Side-chain recognition between a minibinder and an actinomycete oxidase domain

The site considered here, on a pyridoxamine 5'-phosphate oxidase N-terminal domain-containing protein from Actinomycetes, poses a problem of mixed chemistry. Aliphatic and aromatic side chains lie beside basic residues and loops with exposed backbone. A partner must cover the nonpolar surface while compensating any polar group that it strips of water. The candidate is a 71-residue minibinder with three helices.

Target sequence: MARLLLDDGTPAAAHLSERLTTAPVIWLATVDGHGRPHAVPVWFVWADPRIAMFTPAGTAKVRHVRANPAVALHLDTQDDGGRVITLSGAATLDVPDEVDQARSAFAAKYEPALGGAPISGWFATFDQPVTVEVERIVSWTSTPTGPDVYVVPTPASGTAR

Starting binder: SFEVFAQIMRAISEINKKKGEEDEEDEEDEEAREEFLEKAFPRLIELLEEYVKQGGFSPSVAKIIYLQVRN

In silico complex, binder last:
Amino acid sequence: MARLLLDDGTPAAAHLSERLTTAPVIWLATVDGHGRPHAVPVWFVWADPRIAMFTPAGTAKVRHVRANPAVALHLDTQDDGGRVITLSGAATLDVPDEVDQARSAFAAKYEPALGGAPISGWFATFDQPVTVEVERIVSWTSTPTGPDVYVVPTPASGTAR
Amino acid sequence: SFEVFAQIMRAISEINKKKGEEDEEDEEDEEAREEFLEKAFPRLIELLEEYVKQGGFSPSVAKIIYLQVRN
């Protein structure tokens, strides 16, 4: 089910889409086998409602996601903490041959940062694609209005996962 | 002309292979892996700093790479 989170025509949703498209870094929080949270900054691409990243397969974040797909994410704040964007969802370890659209978008976003080196060298090393299916976005501003909240509907299964 | 970049990618690949062996039960293998990583991360830092000096990575890109590999 590919329902868009940020397609309600409001300025707030458009702003969130722009921030997720242009921000260079997102913080990924994962949970280890002892229930401890870990946070790491990663390069990423946004394709509503998904975040895709490419990370080395031997890292702790990959092991954490394999055991527990629940993740939280956040962008760096703006305006000295006056603008905050947090997200949550479920991560999947992808098959490398099945993520060509995400790989192309990632290359377009980040190859200029490699000092002229080809992005293929990056993908050979940062070789584990990870996709987060985003389930919830919460955004705050420094104004007194409450947060903007975007949530996908819970499936009606009810009993097992 | 991208020799330092290639050395960085190779260093990361070797670190990832050693970290992938983390589920080994043999204490001697774990000790050897820890000794390898103790030397490998400073070497990665040296290579990252060299590529920054050459104008290849920005300092912030180098830091993000290190943190992704470390964690």

All structures and effects described here come from a prediction model, and no binding has been measured. Every swap is made in the binder. Each mutant is built on and compared with the reference, the best design so far, which is initially the starting binder.

1. Phenylalanine 57 to methionine, with glutamine 68 to tryptophan, makes predicted binding weaker. Loop residue Phe57 rests on target Leu114, whereas methionine only grazes target Ala113. In helix 3, Trp68 keeps glutamine's contacts with target Val42 and Phe126, spreads onto Trp43 and Phe54, and trades a backbone hydrogen bond to Lys61 for a bond to Thr55. Broader contact does not rescue the pair, and either swap could be responsible.

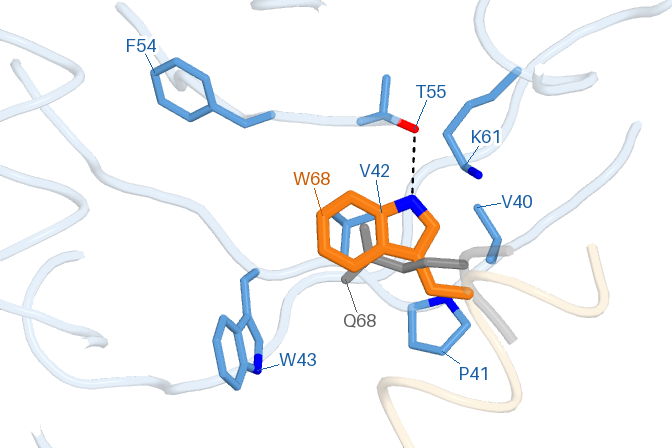
Glutamine 68 (gray) to tryptophan (orange), with target residues including Val42, Trp43, Phe54 and Thr55 in blue. Each close-up shows one of several predicted models, with close polar atoms joined by dashes; some don't hold up in repeat predictions, and the text doesn't count them.

2. With phenylalanine 5 to glutamine and isoleucine 12 to glutamine, both in helix 1, the modelled interaction gets much weaker. Phe5 covers target Leu114, Ala117 and Gly121, of which glutamine retains only Ala117. Gln12 hydrogen-bonds to target Thr125 but leaves Phe126, and binder Phe2 loses its hold on the target's loop. This face of the helix probably needs nonpolar side chains, though the swaps cannot be judged separately.

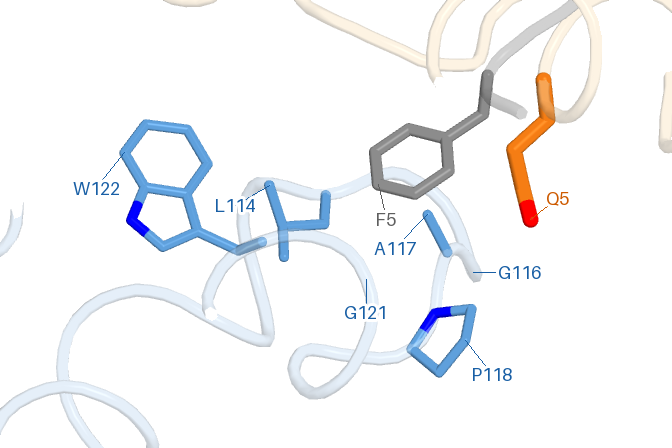
Phenylalanine 5 to glutamine, beside target Leu114, Ala117 and Gly121.

3. Isoleucine 64 to lysine has a large negative predicted effect. From helix 3, Ile64 lies against target Val25 and Pro41. Lysine keeps only Val25, and binder Gln68 loses its backbone hydrogen bond to target Lys61. A likely cause is that the ammonium group is costly to desolvate and finds no partner on this hydrocarbon patch.

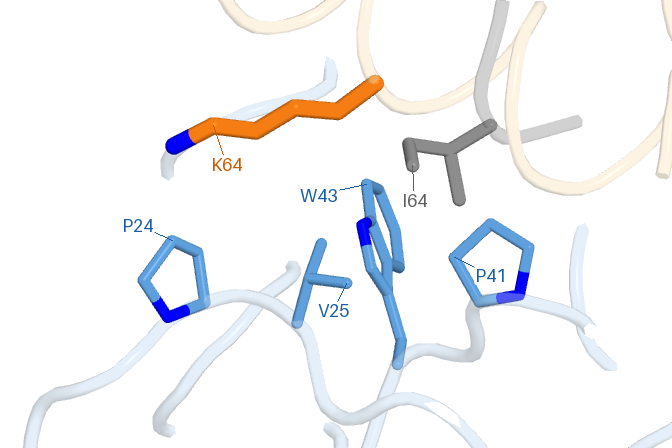
Isoleucine 64 to lysine, near target Val25, Pro41 and Trp43.

4. Glutamine 68 to methionine comes out ahead in the prediction. Methionine preserves the contacts with target Val42, Phe126 and Lys61 and adds Trp43 and Trp122, as plausibly suits a flexible thioether among aromatic rings. Elsewhere, binder Asn16 gains hydrogen bonds to the backbone of target Ala57 and Gly58, so the benefit may be partly indirect. This mutant becomes the reference.

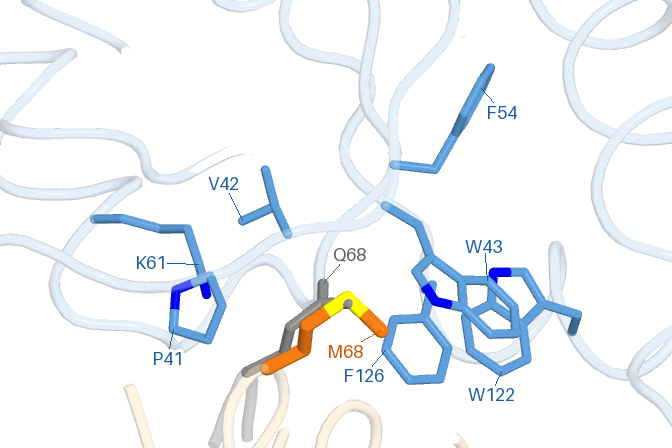
Glutamine 68 to methionine, among target Val42, Trp43, Trp122 and Phe126.

5. Predicted binding is weaker with phenylalanine 2 to histidine and methionine 68 to arginine. Near the N-terminus, His2 still lies on target Gly116 and Ala117 and adds a hydrogen bond to the Gly116 backbone. Arg68 bonds to the backbone of target Phe54 but gives up Trp43, Trp122 and Lys61, while binder Asn16 loses its backbone partners. A cation near target Lys61 may be unfavorable, but histidine could share the blame.

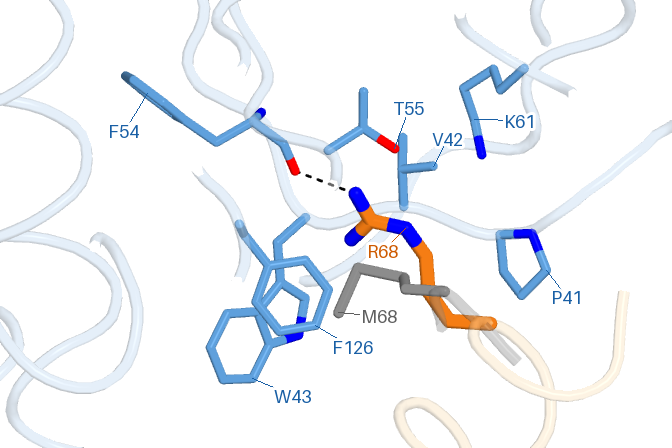
Methionine 68 to arginine, with target Val42, Phe54, Lys61 and Phe126.

6. Phenylalanine 5 to tryptophan leaves predicted binding about the same. The indole sits on target Leu114 and Ala117, just as the phenyl ring does. Meanwhile binder Met9 slips off target Trp122, and binder Phe57 off Leu114. Either aromatic ring appears adequate here, and extra bulk offers no evident return.

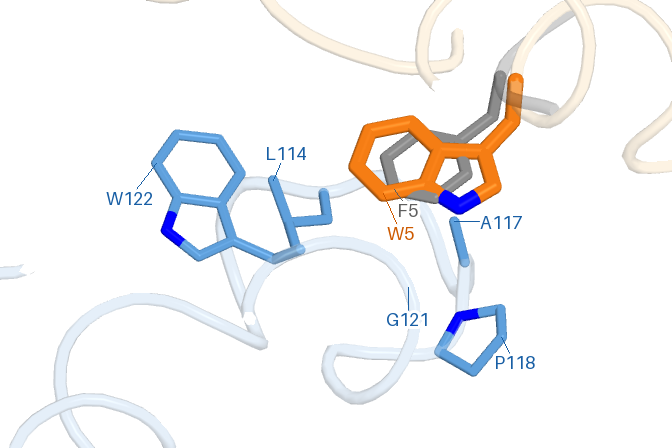
Phenylalanine 5 to tryptophan, beside target Leu114 and Ala117.

7. The predicted effect of aspartate 23 to glutamate is neutral. Asp23, in the loop after helix 1, has no lasting contact with the target, and the longer glutamate merely brushes target Arg63. The charges are complementary, but so marginal an approach presumably contributes little.

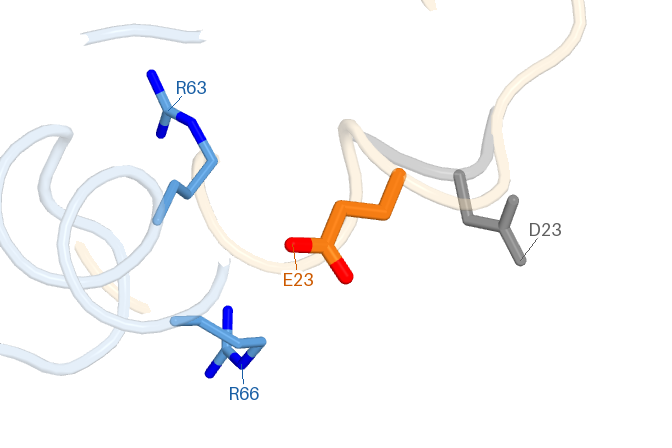
Aspartate 23 to glutamate, near target Arg63 and Arg66.

8. Glycine 56 to alanine comes out level in the prediction. This loop residue hydrogen-bonds to target Gly115 from backbone to backbone, which alanine does equally well. Binder Tyr51 loses its bond to the backbone of target Leu114, and binder Asn16 its bond to target Ala57, without apparent cost. The loop seems to have room for a methyl group.

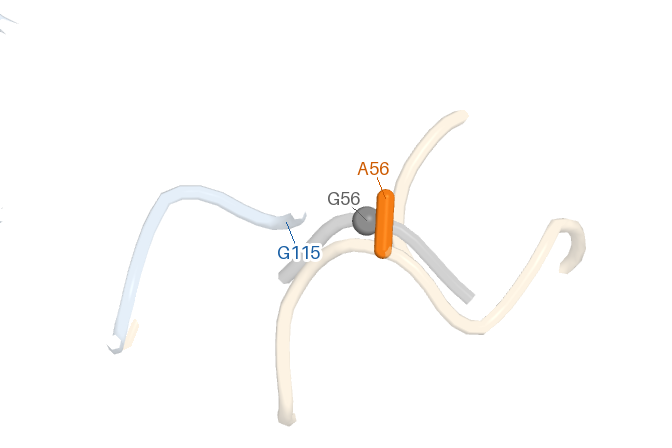
Glycine 56 to alanine, next to target Gly115.

9. With methionine 9 to isoleucine, the modelled interaction is essentially unchanged. Met9 extends from helix 1 across target Gly121, Trp122 and Thr125, while the shorter, branched isoleucine reaches only Gly121. The shrinking contact does not account for the even result, although isoleucine does conserve a similar nonpolar volume.

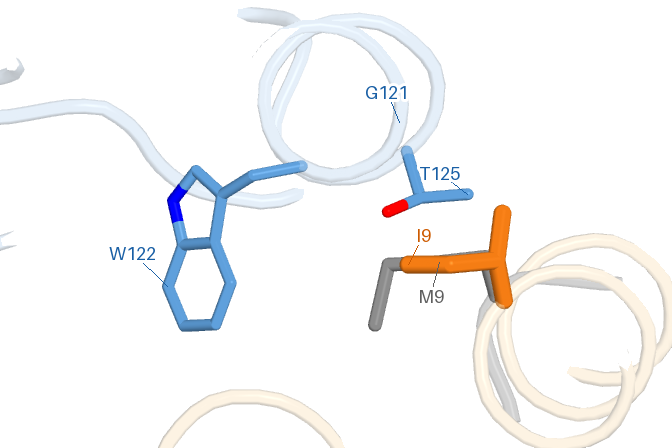
Methionine 9 to isoleucine, facing target Gly121, Trp122 and Thr125.

10. Asparagine 71 to serine makes no real difference to predicted binding. Both versions of the C-terminal residue touch target Val40 and pair their backbone with that of target Ala60 and Lys61. Serine also retains a further hydrogen bond to Lys61. Recognition here appears to rest mainly on the backbone.

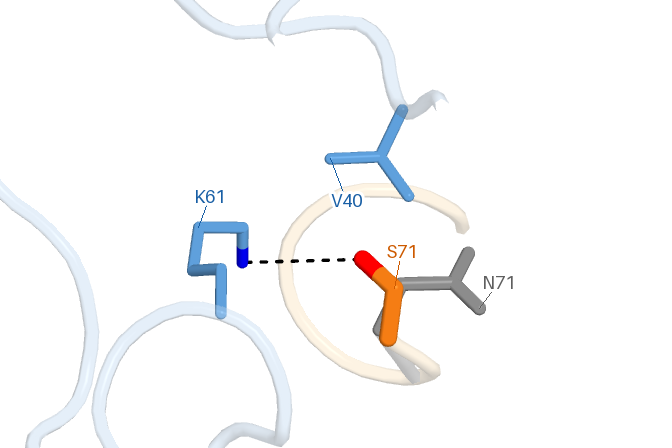
Asparagine 71 to serine, with target Val40 and Lys61.

11. Asparagine 71 to tyrosine is likewise neutral in the prediction. The contact with target Val40 and the backbone pairing with Ala60 and Lys61 survive, though the additional bond to Lys61 goes. That a large ring serves as well as a small hydroxyl suggests little side-chain selectivity at this terminus.

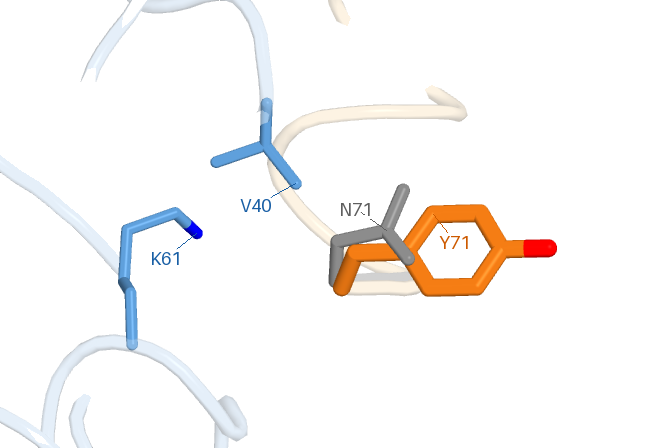
Asparagine 71 to tyrosine, with target Val40 and Lys61.

12. Isoleucine 12 to tryptophan, paired with glutamate 22 to phenylalanine, comes out behind in the prediction. Trp12 keeps target Phe126 and exchanges Thr125 for Trp122. At the end of helix 1, Phe22 forfeits the salt bridge to target Arg63, which binder Glu24 takes over, while binder Glu25 approaches the like-charged target Asp32. Binder Asn16 also loses its bonds to target Ala57 and Gly58. Crowding and disturbed charge pairing are both possible causes.

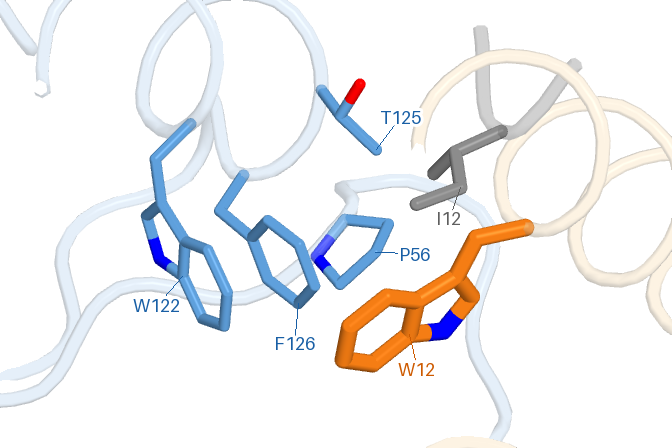
Isoleucine 12 to tryptophan, near target Pro56, Trp122, Thr125 and Phe126.

13. The modelled interaction gets stronger with asparagine 16 to serine and methionine 68 to glutamine. In helix 1, Ser16 keeps the hydrogen bonds to the backbone of target Ala57 and Gly58 while dropping asparagine's contacts with Pro56 and Asp127. Gln68 holds target Val42, Phe126 and Lys61 but releases Trp43 and Trp122. Because position 68 returns to its starting residue, the gain points to serine, whose compact hydroxyl may fit the target loop more comfortably. This mutant becomes the reference.

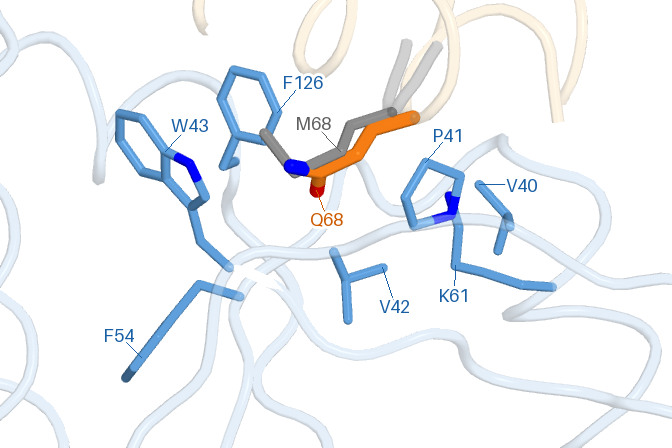
Methionine 68 to glutamine, among target Val42, Trp43, Lys61 and Phe126.

14. For methionine 9 to valine with isoleucine 64 to methionine, the predicted effect is negative. Val9 keeps target Gly121 and Thr125 but loses Trp122 and Phe126. Met64 adds target Val42 and Trp43 to Val25 and Pro41, while binder Tyr51 and Asn71 lose hydrogen bonds to target Leu114 and Ala60, respectively. Valine may be too small, or methionine may seat helix 3 differently; the pair cannot distinguish these explanations.

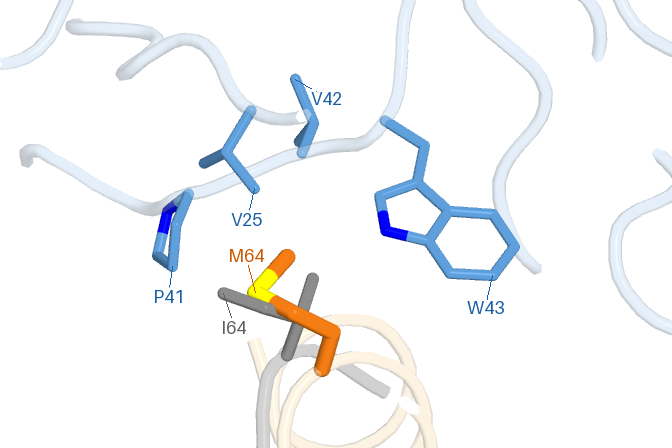
Isoleucine 64 to methionine, against target Val25, Pro41, Val42 and Trp43.

15. Glutamate 22 to serine and isoleucine 64 to arginine together make predicted binding much weaker. Ser22 cannot form the salt bridge and scarcely reaches target Arg63. Arg64 keeps target Val25 but leaves Pro41, and binder Asn71 loses its backbone pairing with target Ala60 and Lys61. The resemblance to mutant 3 implicates the charge at position 64, though the missing salt bridge may add to the damage.

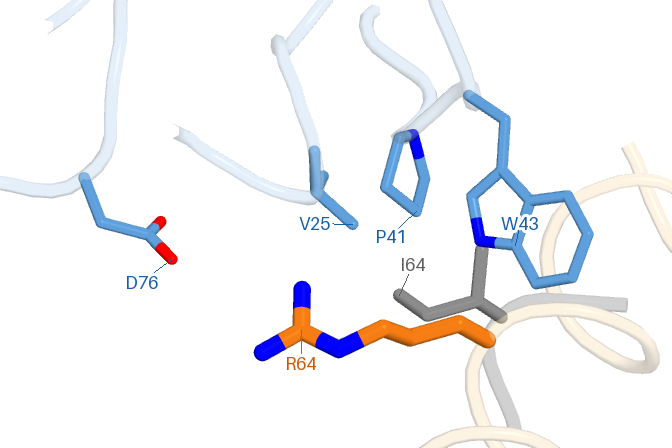
Isoleucine 64 to arginine, near target Val25, Pro41 and Asp76.

16. Valine 69 to tryptophan falls far behind in the prediction. Val69, in helix 3, only skims target Thr59 and Phe126, whereas tryptophan settles against Pro56 and Phe126. Around it, binder Ser16 loses its bond to target Gly58, binder Glu22 its salt bridge to Arg63, and binder Gln68 its contact with Val42. The indole seems to act as a wedge, making its own contacts at its neighbors' expense.

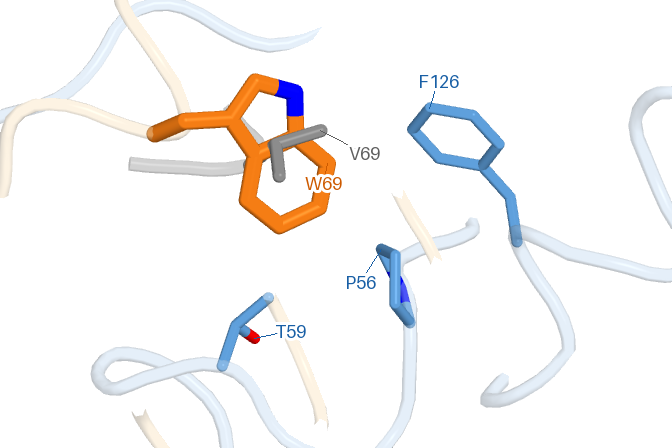
Valine 69 to tryptophan, beside target Pro56, Thr59 and Phe126.

17. Predicted binding holds steady with glutamine 68 to glutamate. The similarly shaped acid keeps target Val42, Phe126 and the backbone bond to Lys61, and adds a hydrogen bond to Thr55. Binder Asn71 loses its backbone pairing with target Lys61. The new bond and the nearby lysine may offset the cost of desolvating a carboxylate.

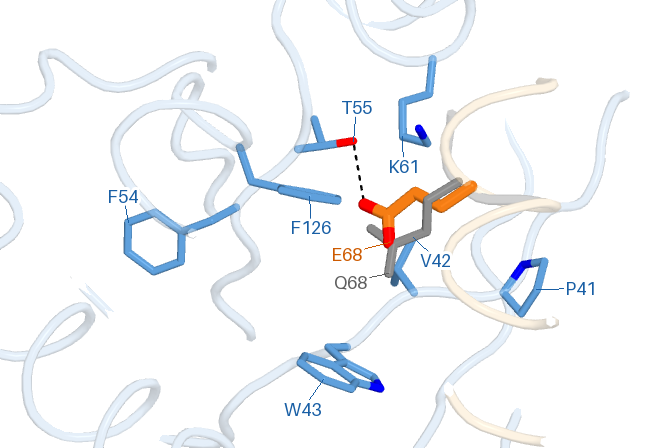
Glutamine 68 to glutamate, with target Val42, Thr55, Lys61 and Phe126.

18. Methionine 9 to serine weakens the modelled interaction. In this reference, Met9 spans target Gly121, Trp122, Thr125 and Phe126, with a backbone hydrogen bond to Thr125. Serine makes only glancing contact with Gly121 and Thr125. Since isoleucine is tolerated despite its limited reach, the position probably needs nonpolar bulk more than any particular contact.

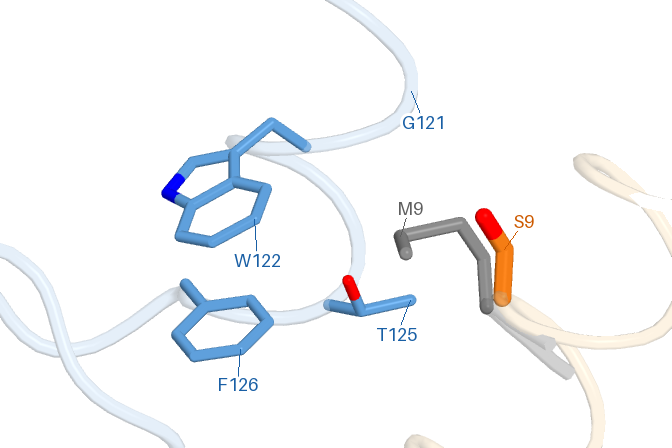
Methionine 9 to serine, facing target Gly121, Trp122, Thr125 and Phe126.

19. Tyrosine 51 to leucine has a negative predicted effect. From helix 2, Tyr51 hydrogen-bonds to the backbone of target Leu114. Leucine, shorter and without a hydroxyl, makes no persistent contact, and binder Met9 loses target Trp122. The same hydrogen bond disappears without penalty in mutant 8, so the ring may also matter, perhaps by supporting neighboring side chains.

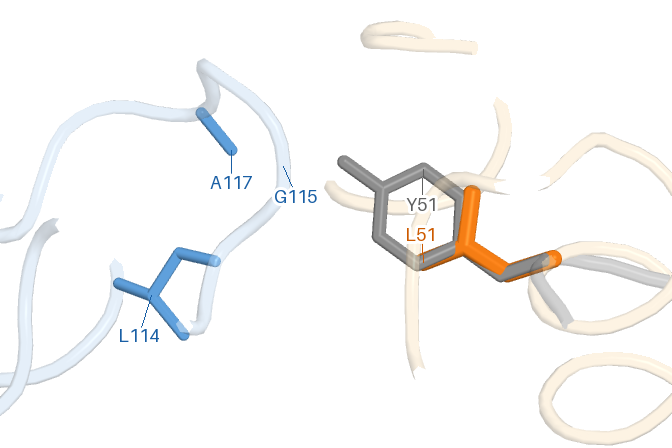
Tyrosine 51 to leucine, near target Leu114, Gly115 and Ala117.

The best design overall is mutant 13, whose interface is modelled with confidence and whose predicted binding is much stronger than that of the starting binder. With position 68 restored to glutamine, the two differ only by asparagine 16 to serine, which isolates the benefit of that swap.

Final binder: SFEVFAQIMRAISEISKKKGEEDEEDEEDEEAREEFLEKAFPRLIELLEEYVKQGGFSPSVAKIIYLQVRN

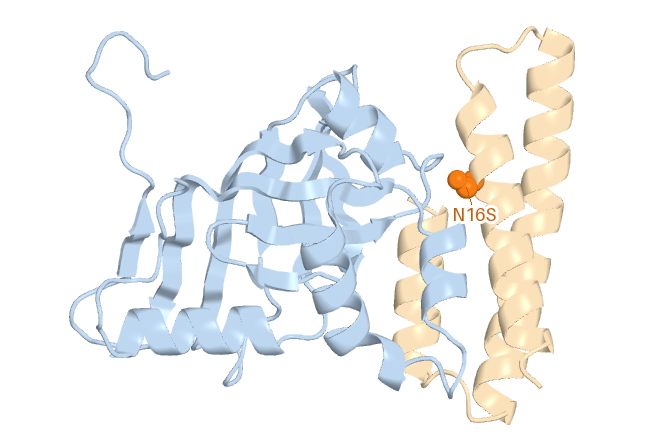
The whole final complex, with the target in pale blue, the binder in pale orange and the side chain that differs from the start as orange spheres.

The predictions favor a binder that covers this target's nonpolar patches and hydrogen-bonds to the backbone around them. Helix 1 should present an aromatic ring at position 5 to target Leu114 and Ala117, methionine or isoleucine at 9 to Gly121, and, on less direct evidence, isoleucine at 12 to Thr125 and Phe126. Serine is preferred at 16, facing the backbone of target Ala57 and Gly58, and tyrosine at 51, facing that of Leu114. Binder Glu22 and Phe57 are reasonable to retain, although neither is tested alone.

In helix 3, the predictions favor isoleucine at 64 against target Val25 and Pro41, and a modest side chain such as valine at 69. Position 68 accepts a medium-sized, flexible residue: glutamine or glutamate alongside binder Ser16, or methionine, which is tried only with Asn16. Positions 56 and 71 bond through their backbones and tolerate the replacements tried. The main things to avoid are a positive charge at 64, a bulky ring at 69, a small polar residue at 9, polar residues at 5 and 12 together, and loss of the tyrosine at 51.